User: What surface does this antibody Fv cover on its target, a histidine kinase from Alphaproteobacteria, or possibly one domain of it?

Target: MATILIVEDEVFVLQAAEWAVEDMGHSPLMASDLTEALAHLSASGSIDALFVDIRLRALARGGYDVANQAIRIRPDLRVLYTSGTPLNTEMASLFVNGGQFLAKPYTPEDLGTSLGSLLETLGQ

Starting design: VH: QVQLVQSGAEVKKPGASVKVSCKASGYTFIVSFDNWMRQAPGQGLEWMGWIVTVTGYTTYADKFQGRVTFTLDTSISTAYMELSRLRSDDTAVYYCAREAFSGGDFLIDYWGQGTLVTVSS VL: DVVMTQSPLSLPVTLGQPASISCRSSQSLLFSEGGAYLHWYLQKPGQSPQLLIYLASNRASGVPDRFSGSGSGTDFTLKISRVEAEDVGVYYCMQDRQTTYTFGQGTKLEIK

Structure prediction before any mutation:
């Protein structure tokens, strides 16, 4: 069982991710922006992974900022990015060290595989 | 009004340790970092690392890993930097600087007055 | 680590004239369109550093509008439209993109 902080500003996407994380037997925490994410990150509970949408508002690549701030507060945090844009070298250059990627659209099975890889690879 | 007040100047011999304090007053934030920097005489600023004030997590610059330790005493709003196995090239002014989330951004906008540490035989 | 390179390292300027300081990073500091993890500090003689510009282009509270910052990705500029005597000191760019912060070497601004 792991605690997964999910950051996504689209309500239905956030709810679908929450359900998928719960169905895997993990504990979801939800945030729709950096301020809500910081509230979770500064609390006393453990957080094992961040699942963050690169595009959090129409204006910006907010998910990179969320991830960069999160690892400063919790250096051991593992990060999974998601985007409708296929992964390219420019995007990867903006990831935190060890950051992984899950393209949209994804199934709950895709998310489960990606989280499993993220948590097991670094934990060993 | 935010204030960071550091402990006074220190003179140390090579091989010793020094512990500098940094007392904060005048604000409360969701999360903040206590950053430590140093500046050797006539030289530029060098970042040493930070400690997250709410969680106590530390990050040290590679150069200082294994020699520096940051700690907190939250009951008196004070952060500490301890540097061990001092060498003459550790002679510098040491600054604490508070980084806080305010107005949607993290900013290092408050610095302590600096603490001169002199390492001489 | 991200290397920050400032130019020039010494900048003599005539009072009332413009000044420009360049800062280049070895890696992109971009986090959004128009936003970058790059900040400018001024250390006046005998003082602690003070924040001038944050996130490449935003003036810190109390900073006169003759100071402006600009830049993208890896190349950044601090400009002073009309240098005043109080502007003397050492200017540092600094990046805080992730878990390692680095400063440029500093640019010493002097009135000639």

Expert: It covers a mostly helical face. HC and LC mark the binder's heavy and light chains, and numbering is sequential along each chain. HC F101 and HC F106 cover target L38, HC V31, HC F33 and HC V52 gather around target I73, and HC E99 forms a salt bridge with target R72. The LC loops reach target D65, N68, I71, S93 and L94.

All structures and outcomes here are computed, and none has been confirmed by experiment. Each step is compared with the reference, the best design up to that point.

User: What happens with HC Y57S and LC Y101Q?

Expert: The calculation strongly disfavors the pair. In the reference, HC Y57 in CDR-H2 rests against target P75, while LC Y101 in CDR-L3 lies against target R72 and hydrogen-bonds to it. The variant cannot be placed reliably, so its contacts are unknown. Losing the aromatic rings plausibly removes useful packing, but their contributions cannot be separated. The starting design remains the reference.

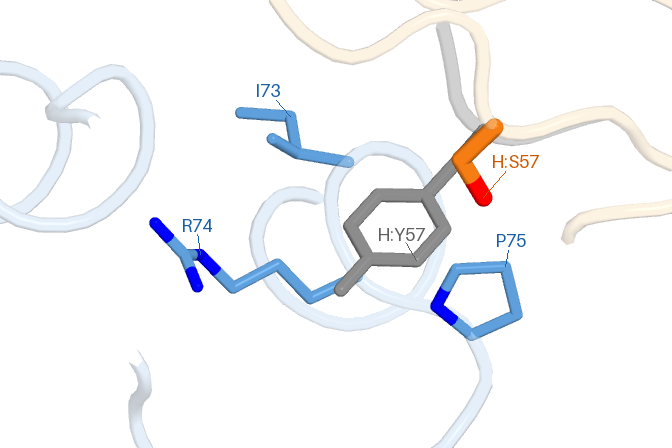
HC Y57S is overlaid on the reference pose near target I73, R74 and P75, with the old side chain gray, the new one orange and target residues blue. Here and below, any dashes link polar atoms that lie close in one sampled model; only those that persist from model to model count as bonds in the text.

User: How about HC V52E with LC Q98Y?

Expert: Predicted affinity is far lower, and neither edit is kept. HC V52 in CDR-H2 sits against target I73, and LC Q98 in CDR-L3 hydrogen-bonds to target N68 and contacts target I71. No dependable pose emerges for the variant. A charge beside isoleucine could be costly, as could a bulky ring replacing an amide.

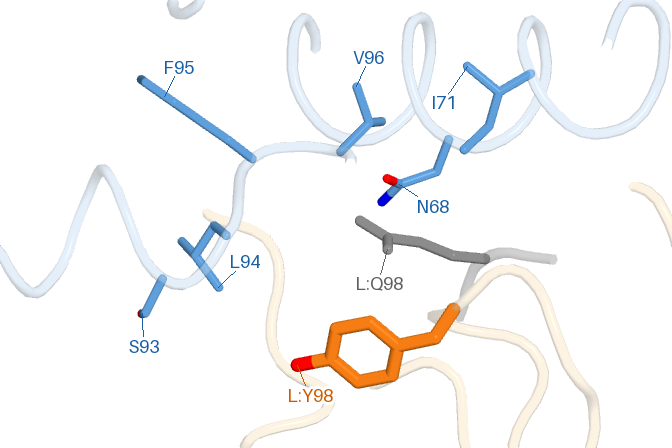
LC Q98Y is overlaid on the reference pose among target N68, I71 and S93 to V96.

User: And HC I30N with LC T99V?

Expert: These are expected to hurt badly, so the reference stands. HC I30 in CDR-H1 only grazes target S42, and LC T99 in CDR-L3 leans on target I71. The variant's placement is uncertain, and these modest contacts do not explain so large a drop.

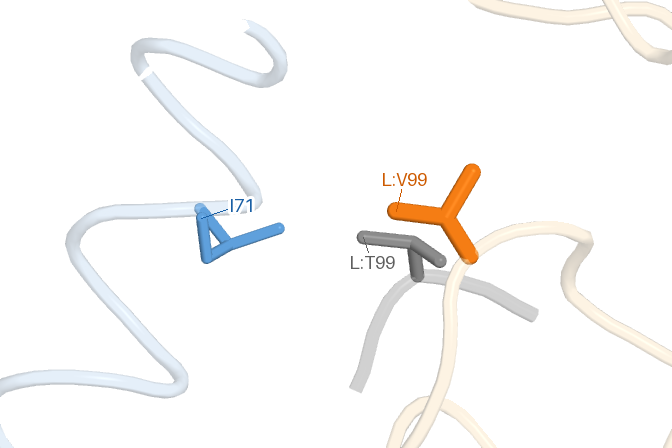
LC T99V is shown beside target I71.

User: What do HC V52I and HC T55N do?

Expert: This CDR-H2 pair is far inferior by the score and is dropped. HC V52 contacts target I73, while HC T55 just brushes target L41, S42 and I73. Isoleucine is still hydrophobic but larger, so crowding is conceivable. Without a trustworthy pose, though, that is a guess, and the asparagine could equally be responsible.

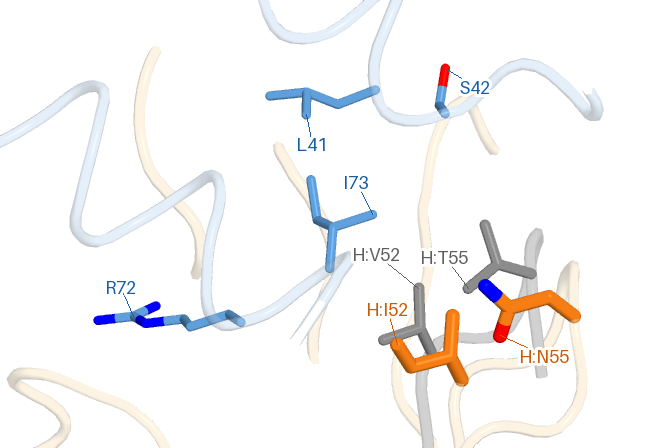
HC V52I and HC T55N appear with target L41, S42, R72 and I73.

User: What about HC T55S alone?

Expert: Predicted affinity is lower, so threonine stays. Its contact with target L41, S42 and I73 is slight, yet the serine variant has no reliable placement. Both serine and asparagine lack threonine's beta branching, which may help shape this loop.

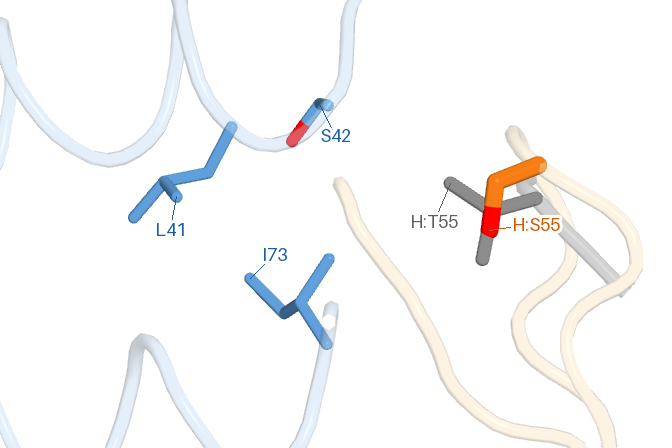
HC T55S is shown near target L41, S42 and I73.

User: How does LC R97N fare?

Expert: It is about level by the score, and the reference is unchanged. LC R97 in CDR-L3 hydrogen-bonds to the backbone of target S93 and L94, whereas asparagine makes no lasting contact. Those bonds apparently add little in this pose, perhaps because water can replace them.

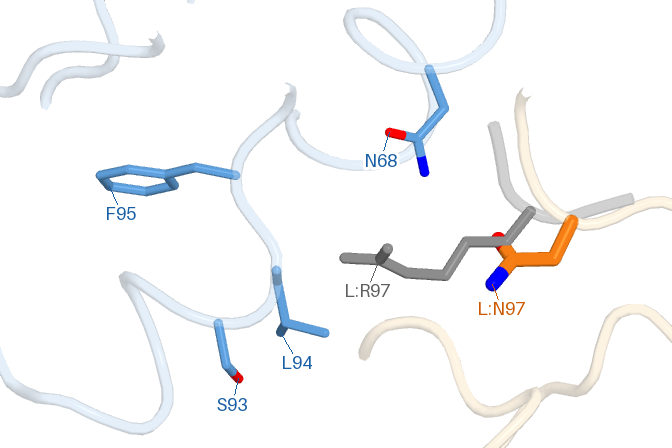
LC R97N appears with target N68, S93, L94 and F95.

User: What if the step combines HC F33R and HC Y57L?

Expert: It is heavily disfavored by the calculation and is not carried forward. HC F33 in CDR-H1 lies against target R72 and I73, and HC Y57 against target P75. The variant has no credible pose. Arginine might repel target R72, and leucine might cover the proline less well than a ring, but neither effect is isolated.

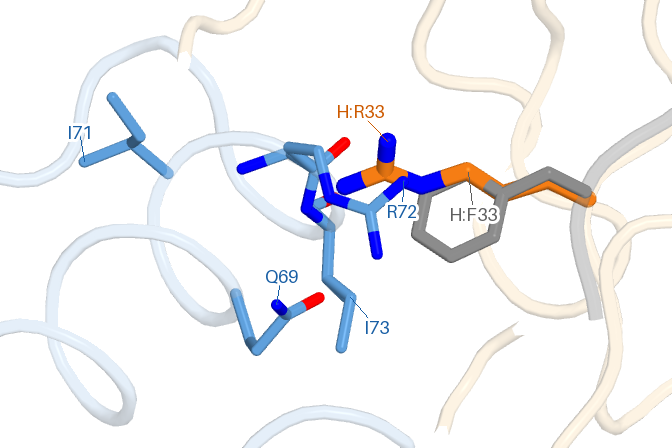
HC F33R is overlaid on the reference pose beside target Q69, I71, R72 and I73.

User: And HC F106Q?

Expert: The edit is expected to hurt, so phenylalanine stays. This CDR-H3 ring contacts target L38 and Q69, and glutamine retains only the latter. HC F33 also loses target I73, although the LC R97 backbone gains a hydrogen bond to target N68. A polar amide seems a poor cover for the target's leucine.

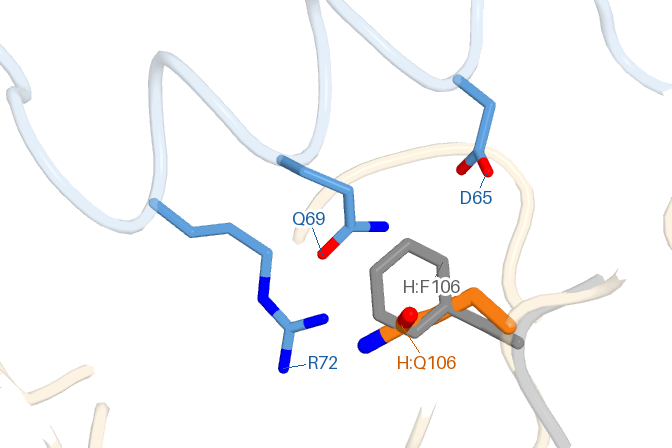
HC F106Q is shown near target D65, Q69 and R72, with the old binder overlaid on the new pose.

User: What does HC D105E do?

Expert: Predicted affinity is higher, and this variant becomes the reference. HC D105 in CDR-H3 has no persistent target contact. Glutamate, a methylene longer, forms a salt bridge with target R61 and a hydrogen bond to the backbone of target A60. Hydrogen bonds also appear between the HC F106 backbone and target R61, and between LC Q98 and the backbone of target S93. The added reach seems to outweigh having the like charge of target D65 nearby.

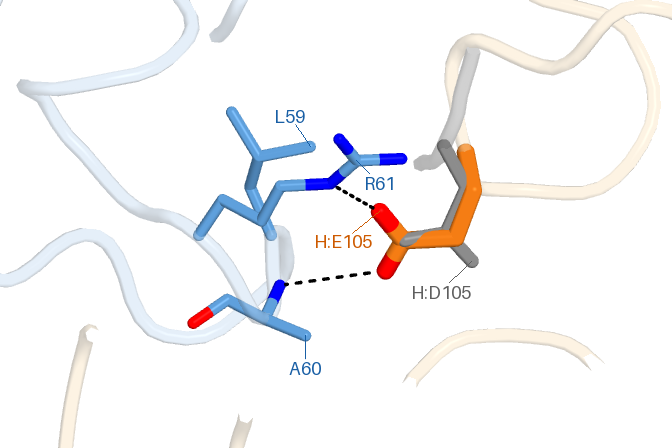
HC D105E is shown near target L59, A60 and R61, with the old binder overlaid on the new pose.

User: How about LC S32D with LC Y37F?

Expert: The calculation favors this CDR-L1 pair, and both edits join the reference. LC position 32 has no stable target contact before or after. LC Y37, which initially hydrogen-bonds to target D65 and N68, by now rests on target R61 instead. Phenylalanine keeps that contact and adds target L94. Shedding the hydroxyl may suit a leucine neighbor, but the gain belongs to the pair.

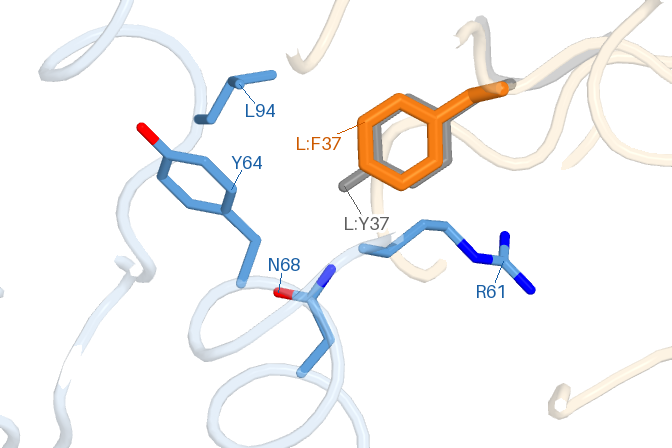
LC Y37F appears among target R61, Y64, N68 and L94.

User: What comes of LC R97L with LC Q98G?

Expert: Predicted affinity falls sharply, and both are discarded. In the current reference, LC R97 hydrogen-bonds to the backbone and side chain of target S93 and lies along target L94, which leucine merely grazes. LC Q98 skims target S93, L94 and F95, while glycine only brushes target N68. Since LC R97N is neutral earlier, glycine loosening CDR-L3 is a possible cause, though the arginine may matter more with its present contacts.

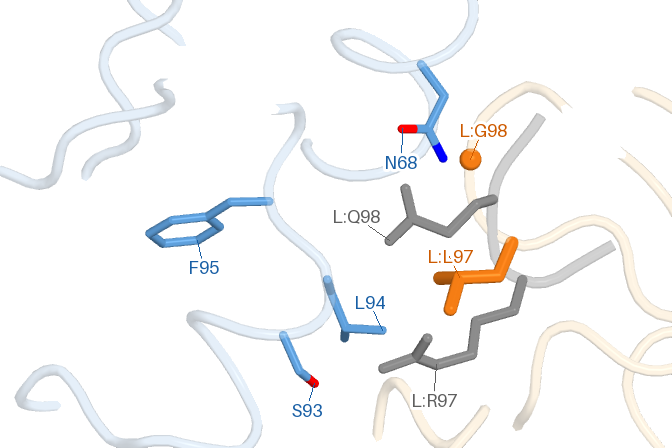
LC R97L and LC Q98G are shown with target N68, S93, L94 and F95.

User: And HC F101L with LC L30M?

Expert: Together they are expected to help, and the reference takes both. In CDR-H3, HC F101 contacts target L34 and L59, whereas the smaller leucine settles against target T35. LC position 30 in CDR-L1 hardly reaches target L94 either way. HC E105 gains packing against target A60 but loses its salt bridge with target R61. These trades do not clearly explain the gain, and neither edit can claim it alone.

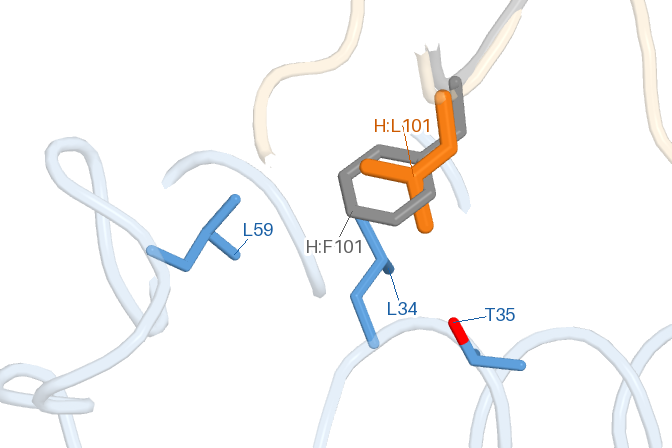
HC F101L appears beside target L34, T35 and L59.

User: What happens with HC V52N?

Expert: The variant is inferior by the score, so valine stays. Valine fits against target R72 and I73, which asparagine scarcely meets. HC F33 loses target I73, and HC V54 loses target S42. The HC E105 salt bridge returns, LC Q98 bonds to the backbone of target L94 and LC T99 meets target I71, evidently without compensating. A small hydrophobic residue seems preferred, consistent with the paired steps containing HC V52E and HC V52I.

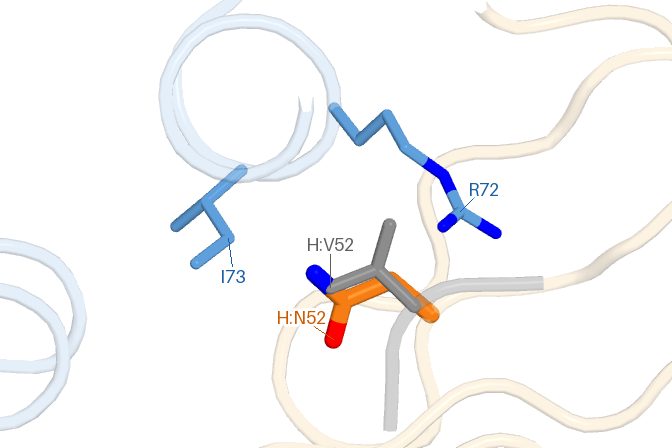
HC V52N is shown next to target R72 and I73.

User: How does HC F106D fare?

Expert: It is disfavored by the calculation and left out. The ring covers target L34, L38 and Q69. Aspartate keeps the backbone hydrogen bond to target R61 and hydrogen-bonds to target Q69, but abandons the leucines and brings negative charge near target D65. HC L101 takes up those leucines and HC E105 regains its salt bridge, apparently to insufficient effect. As with HC F106Q, lost hydrophobic packing is the likely cost.

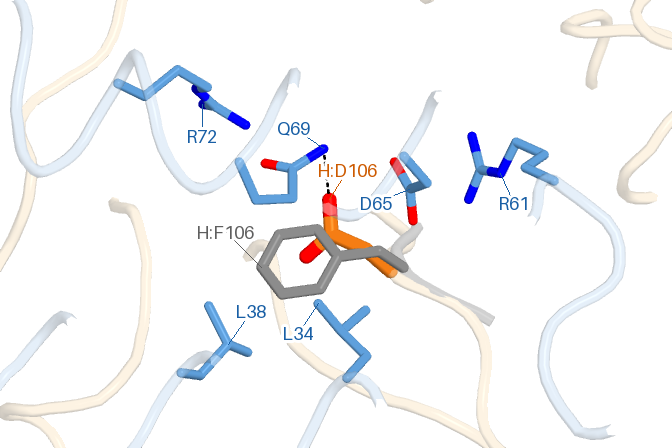
HC F106D appears among target L34, L38, R61, D65, Q69 and R72.

User: Which design is best overall?

Expert: It is the reference carrying HC F101L, HC D105E, LC L30M, LC S32D and LC Y37F. Its predicted affinity is far higher than the starting design's, and its interface is modelled with confidence.

Final design: VH: QVQLVQSGAEVKKPGASVKVSCKASGYTFIVSFDNWMRQAPGQGLEWMGWIVTVTGYTTYADKFQGRVTFTLDTSISTAYMELSRLRSDDTAVYYCAREALSGGEFLIDYWGQGTLVTVSS VL: DVVMTQSPLSLPVTLGQPASISCRSSQSLMFDEGGAFLHWYLQKPGQSPQLLIYLASNRASGVPDRFSGSGSGTDFTLKISRVEAEDVGVYYCMQDRQTTYTFGQGTKLEIK

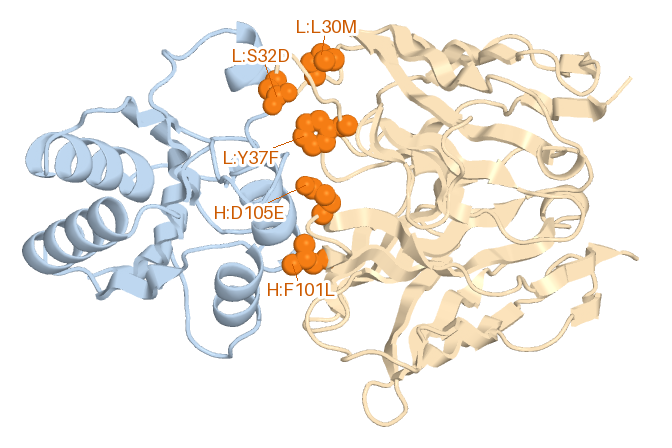
The whole final complex shows the target in pale blue, the binder in pale orange and the edited side chains as orange spheres.

User: What does this target want from a binder?

Expert: The predictions favor hydrophobic cover on its helices: phenylalanine at HC 106 over target L34 and L38, and valine at HC 52 against target I73, with threonine nearby at HC 55. Target R72 pairs with HC E99 amid HC F33, HC W50 and LC Y101.

At the target's A60 and R61 loop, they favor glutamate over aspartate at HC 105, while LC D96 supplies the final salt bridge to target R61. Phenylalanine at LC 37 and leucine at HC 101 are favored too, each alongside its companion edit.

They disfavor polar or acidic replacements at HC 52 and HC 106, and serine at HC 55. On paired evidence only, they also argue against removing the rings at HC 33, HC 57 and LC 101, or replacing LC R97 and LC Q98 together with leucine and glycine.